The target is a toxin-antitoxin system protein from Neisseria.

Target sequence: MTHNSKQAERQRRYEKRIATIQASKYGLMNNSKWAKIFRLITEYTGVVEARAKILGDEYLYSMKLEIYADTLSSSESYSTNLRGYTADGMAGPLKLAEIEYIIVTLPPNIDHETLLLIIHQSGQYEIEIQADTLIVYGWK

Starting minibinder: MSKKEKKEEKELEKVYINKLLVVDRIGLRHNDEELDKEADKTEEELEEVWENRDKYSAEEVKKMMKSLIKRFRRIARKFRQ

The predicted pose of the binder on its target:
Amino acid sequence: MTHNSKQAERQRRYEKRIATIQASKYGLMNNSKWAKIFRLITEYTGVVEARAKILGDEYLYSMKLEIYADTLSSSESYSTNLRGYTADGMAGPLKLAEIEYIIVTLPPNIDHETLLLIIHQSGQYEIEIQADTLIVYGWK
Amino acid sequence: MSKKEKKEEKELEKVYINKLLVVDRIGLRHNDEELDKEADKTEEELEEVWENRDKYSAEEVKKMMKSLIKRFRRIARKFRQ
Repeated sequence: MTHNSKQAERQRRYEKRIATIQASKYGLMNNSKWAKIFRLITEYTGVVEARAKILGDEYLYSMKLEIYADTLSSSESYSTNLRGYTADGMAGPLKLAEIEYIIVTLPPNIDHETLLLIIHQSGQYEIEIQADTLIVYGWK
Repeated sequence: MSKKEKKEEKELEKVYINKLLVVDRIGLRHNDEELDKEADKTEEELEEVWENRDKYSAEEVKKMMKSLIKRFRRIARKFRQ
């Protein structure tokens, strides 16, 4: 079996499994909404990184609060089209559609009520703030 | 099988399937034959743990699978550039 044939088989298996998980949950975000809330958070708070919980994995991934841009270095080794992914962070790009939730640690000078007002003026999001932590849900 | 045992088995199977998903997600990130082989090896090891699950407690099985994923993530980090 060639490497490319094995990758195709792995891709089909992966898609089936992720679809099964997604079918058991409620989607709360799309790529446009993720892009908007990443921008709102970064512009208001200055925070540029977060942690992400991804569907089917208990691990918390370090991620950038930025969408992957095609203008990144041509030397990238990734095998997939990265439209709809986060920018390349410490854990690599993460697929926006598979983000279950993100966890953002807020600086102490951030007024939570003002941040919530700014976010809610932009659209309807499933969010919460506990202590200095902002959580934005993609799936529930 | 009791109601409790049936629920525990179903939860454990979900953990197993999710661990396979994690390996596939990471293995697909790069078009790299060496990483693909490591992903296959990890999935074979996960399957062996699953097939032999009756020899261990549910907690022991979960720990074994988590350890395999941790090792695979460590291996996969070497392929990012």

Every structure and every change in binding described here is a computational prediction, not a measurement.

Round 1 makes N18A and H30I in the binder's first helix, where N18 rests against target G56 and H30 against target Y78. The predicted effect on binding is strongly detrimental. Neither new residue keeps a steady contact, the binder shifts, and its L28 and R29 lose backbone hydrogen bonds to target S79. Either mutation could be responsible.

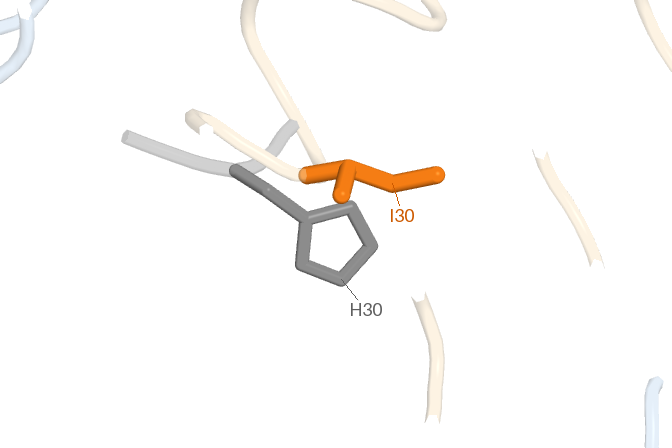
H30I, with the old binder laid onto the new pose and no target residue near enough to draw; close-ups show old side chains gray, new ones orange and target residues blue. These views use one predicted model apiece and draw its polar contacts as dashes; the discussion ignores those that don't recur across predictions.

Round 2 combines R25Q and E43P. Binder R25 lies against target Y14 and I54, hydrogen-bonds to the L55 backbone and pairs with E98, while binder E43 pairs with target R10 and R13. Binding is expected to get much weaker. The variant has no reliable docking position, plausibly because it gives up salt bridges on two helices and puts proline inside one.

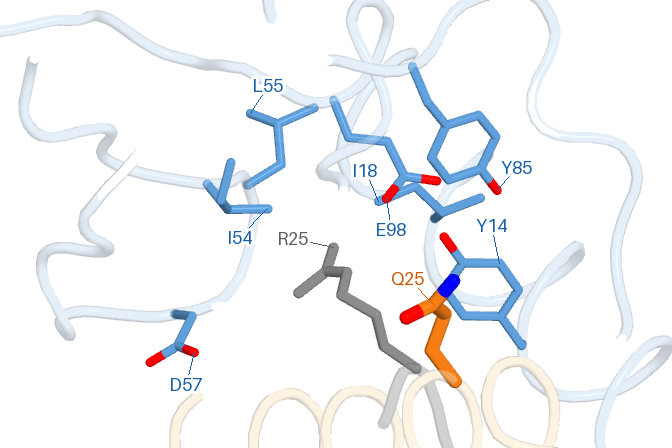
R25Q laid onto the earlier pose, near target Y14, I54, L55 and E98.

Round 3 tries H30A and D36W, replacing the histidine on target Y78 and an aspartate that touches target H3 and pairs with R10. The mutant is predicted to bind about as well as the starting design, which remains the current lead. A30 makes a backbone hydrogen bond to target S79, and W36 stays against H3. The lost salt bridge may be dispensable because other binder carboxylates also reach R10.

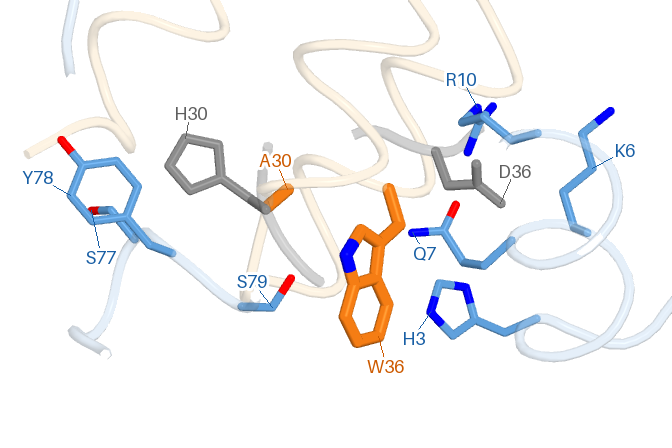
D36W and H30A, with target H3, R10, Y78 and S79.

Round 4 brings L20F and L28M. Binder L20 leans on target R17, and L28 nestles among target Q7, R10, Q11 and Y14. This yields a binder predicted to grip far less firmly. No trustworthy pose emerges, so a poor fit of the ring or the longer methionine is only a guess.

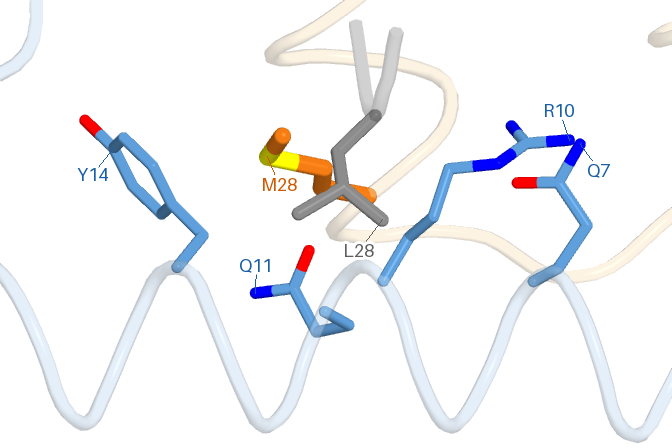
L28M among target Q7, R10, Q11 and Y14.

Round 5 makes V15F in helix 1 and K66R in helix 3, where neither original residue touches the target steadily. The predicted effect is favorable, and this becomes the current lead. F15 only grazes target E58, whereas R66 lies against it and forms a salt bridge. Arginine's longer reach is a plausible explanation, though the two mutations are not separated.

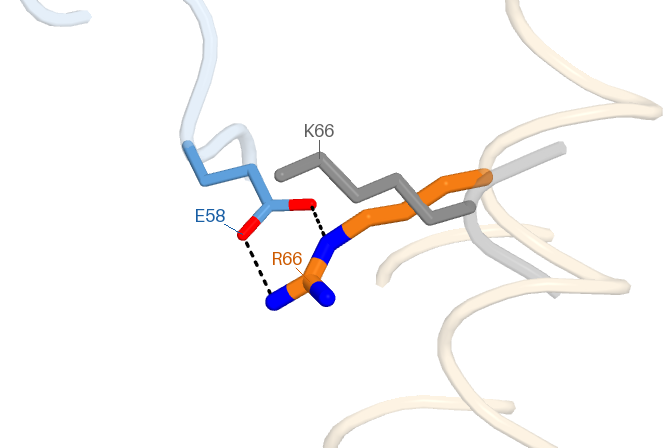
K66R beside target E58.

Round 6 tries K19M and R80D. In the current lead, K19 pairs with target E58, while R80 pairs with target D88 and hydrogen-bonds to the G89 and M90 backbone. Binding is expected to get neither stronger nor weaker, so neither mutation is kept. M19 has no lasting contact and D80 just brushes target Y78, suggesting that the old interactions add little.

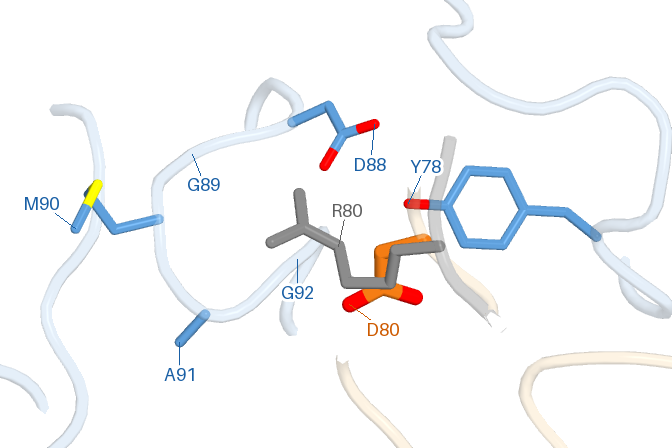
R80D, with target Y78, D88, G89 and M90.

Round 7 pairs N18S, at the contact with target G56, with R66M, at the salt bridge to target E58. The mutant is predicted to bind less avidly than the current lead. S18 hydrogen-bonds to the G56 backbone, but M66 leaves the target and binder K19 also loses E58. Leaving that glutamate without these partners may be the cost.

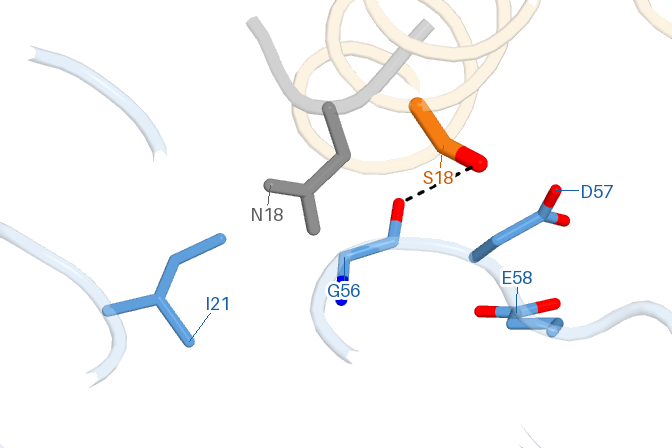
N18S near target I21, G56, D57 and E58.

Round 8 makes L21M and N31G. Binder L21 sits on target Y14, and the loop residue N31 hydrogen-bonds to target H3 and touches S79. The resulting binder grips less firmly in the model. M21 spreads across target Y14, R17, I18, I21 and G56, while G31 keeps only glancing contacts. The extra bulk may crowd the interface, or glycine may loosen the loop.

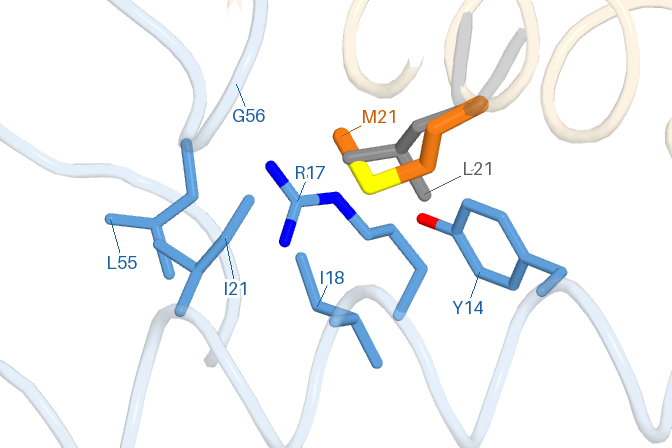
L21M among target Y14, R17, I18, I21 and G56.

Round 9 combines N18A and L21A, at the residues facing target G56 and Y14. The computed effect on binding is favorable, and both join F15 and R66 in the current lead. A21 keeps Y14, A18 touches target I21 as well as G56, and binder K14, I17 and K19 gain contacts with target S24, T20 and G56, respectively. Smaller side chains seem to let helix 1 settle closer. The backbone bonds to target S79 lost in round 1 go here too, so neither their loss nor N18A is necessarily harmful.

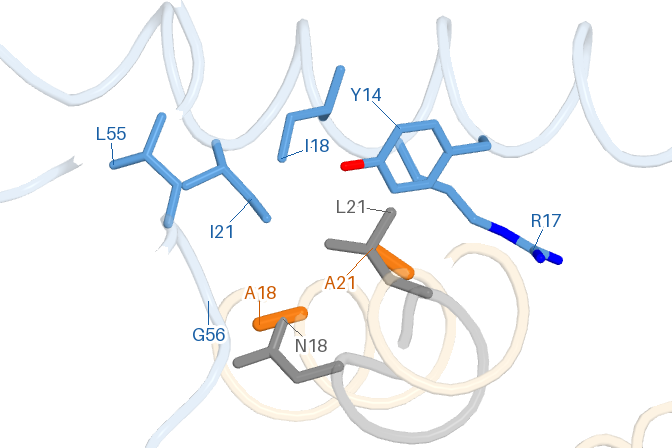
L21A and N18A, with target Y14, I21 and G56.

Round 10 tries L20Q and R73E. Binder L20 rests on target R17, while R73 pairs with target D57, lies against Y59 and hydrogen-bonds to Y61. The expected effect is that binding gets much weaker. Q20 still touches R17, but E73 puts a negative charge beside D57, making repulsion in place of attraction the likelier cause.

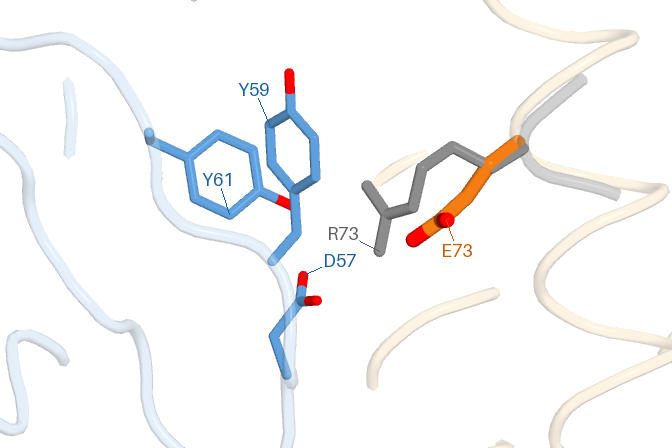
R73E facing target D57, Y59 and Y61.

Round 11 makes E33P and D40I in helix 2, where E33 touches target H3 and D40 pairs with target K6 and R10. The mutant is predicted to bind much as the current lead does and is not kept. P33 retains H3, and I40 scarcely reaches R10. Proline is probably tolerated because it sits at the start of the helix, and neighboring acids may cover for D40.

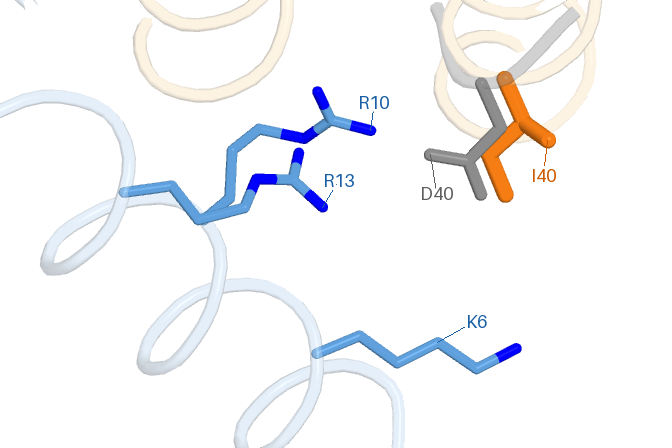
D40I near target K6, R10 and R13.

Round 12 combines A21L, over target Y14, with R73K, at the site formed by target D57, Y59 and Y61. This yields a binder predicted to hold on far less firmly, and it cannot be placed with confidence. Leucine docked in earlier designs, which casts suspicion on the lysine: it keeps the charge but lacks arginine's flat, hydrogen-bonding guanidinium. The restored bulk at 21 may also contribute.

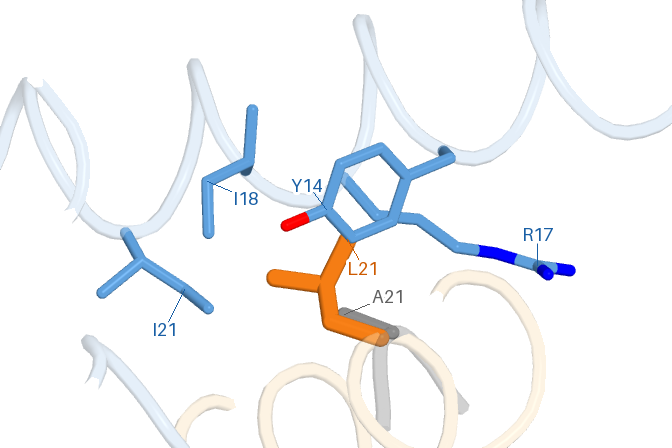
A21L laid onto the earlier pose, with target Y14, R17, I18 and I21.

Round 13 makes N31S and R73L. Binder N31 now hydrogen-bonds to target H3 and Q7, and R73 holds target D57, Y59 and Y61. The predicted effect is severely detrimental. S31 keeps H3 but not Q7, and L73 makes no stable contact. The emptied arginine site probably matters more, since leucine is both shorter and uncharged.

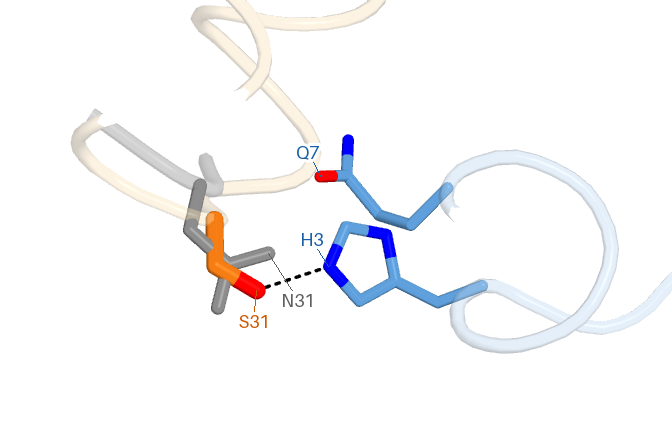
N31S beside target H3 and Q7.

Round 14 tries F15W and E43D. Binder F15 skims target E58, and E43 pairs with target R10, R13 and R17. Binding is expected to stay about the same, and the current lead stands. W15 lies more fully against E58, while the shorter D43 reaches only R10. Either the changes offset each other or neither matters much.

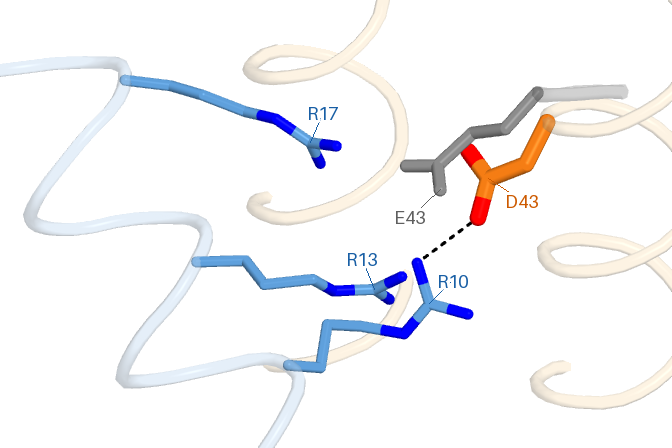
E43D with target R10, R13 and R17.

Round 15 brings N31Y and E33K, replacing the asparagine bonded to target H3 and Q7 and the glutamate against H3. The mutant is predicted to bind far less avidly than the current lead. There is no dependable pose to interpret, but tyrosine may be too large for this spot, and lysine adds positive charge near a basic target helix.

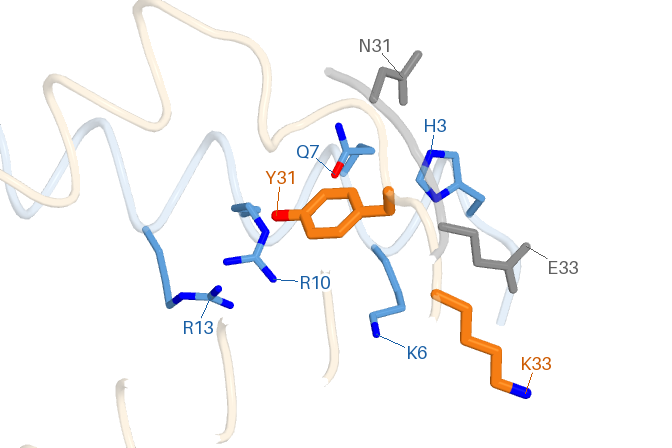
N31Y and E33K laid onto the earlier pose, near target H3, K6, Q7 and R10.

Round 16 makes K19H and R73F. Binder K19 engages target E58 and the G56 backbone, and R73 bridges to target D57 alongside Y59 and Y61. The modelled grip is much looser. H19 touches E58 and F73 lies against both tyrosines, but neither forms a salt bridge, and binder K14, I17 and A18 lose contacts. Aromatic packing apparently cannot replace the charged interactions.

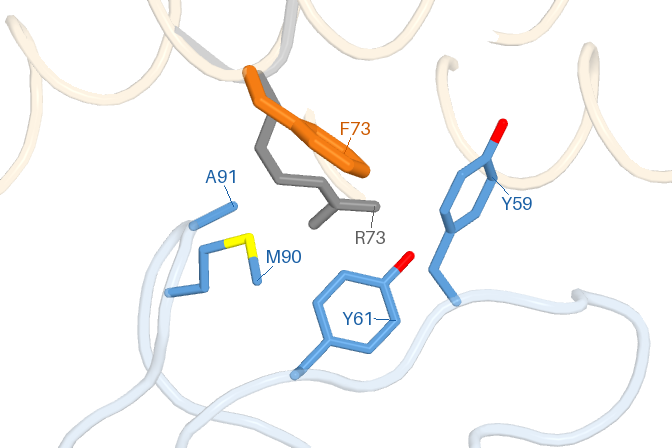
R73F, with the old binder laid onto the new pose, near target Y59, Y61, M90 and A91.

Round 17 combines L20A and D32P. Binder L20 covers target R17, and the loop residue D32 only grazes target H3. The predicted effect is strongly detrimental. With no convincing pose, the cause stays open: alanine may be too small to cover R17, or proline may distort the loop.

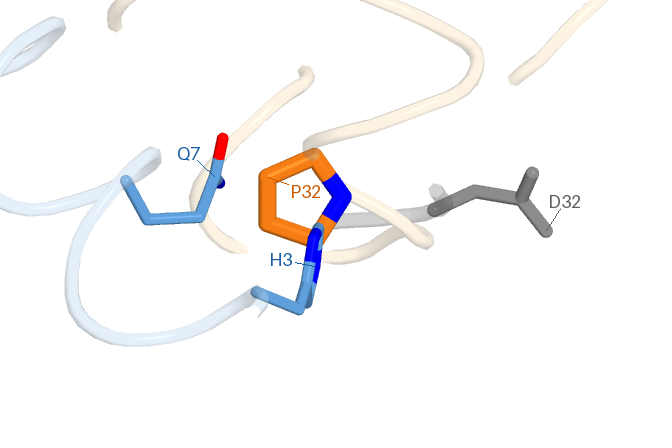
D32P laid onto the earlier pose, with target H3 and Q7.

Round 18 tries V22M and R77E. Binder V22 sits against target D57, and R77 lightly touches target Y59. Binding is expected to get weaker. M22 reaches target G56 as well as D57, E77 has no steady partner, and binder A18 loses target I21. Methionine may wedge helix 1 outward, or the added negative charge may be unwelcome near the target's acidic loop.

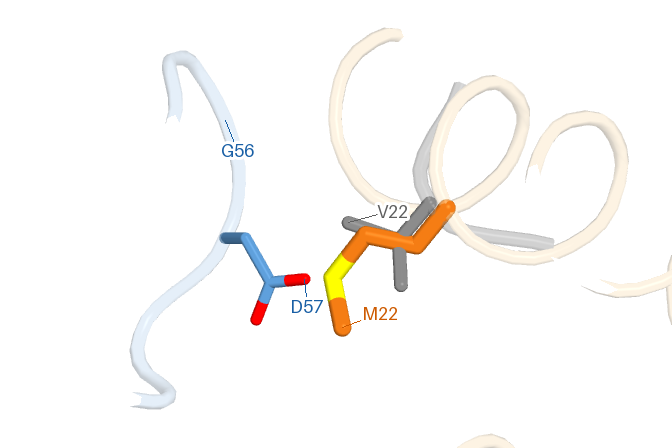
V22M against target G56 and D57.

The best design is the one from round 9, carrying V15F, N18A, L21A and K66R, and it is predicted to bind far better than the start.

Final sequence: MSKKEKKEEKELEKFYIAKLAVVDRIGLRHNDEELDKEADKTEEELEEVWENRDKYSAEEVKKMMRSLIKRFRRIARKFRQ

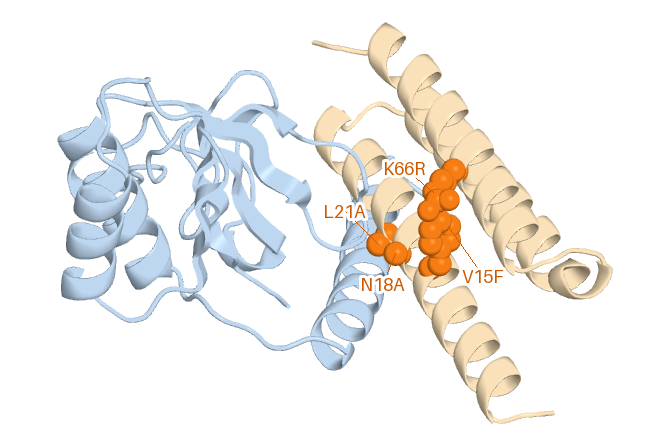
The final complex, with the target pale blue, the binder pale orange and side chains that differ from the start as orange spheres.

The predictions favor a binder that matches two oppositely charged patches. The target's acidic loop wants arginine at binder position 73, against D57, Y59 and Y61. Every variant replacing it, even with lysine, fares far worse, although each carries a second mutation. Arginine at 66, facing target E58, also appears useful. The target's basic helix, bearing K6, R10, R13 and R17, is met by binder D24, D36, D40 and E43, with some slack at 36 and 40 and room for aspartate at 43.

Between the patches, the predictions favor a close-lying first helix, with alanines together at 18 and 21, leucines at 20 and 28, and R25 reaching across target Y14 to D57 and E98. In the following loop, binder N31 holds target H3 and Q7. The paired mutations argue against extra bulk at 21 and 22, glycine or tyrosine at 31, proline at 32 or 43, and negative charge near target D57.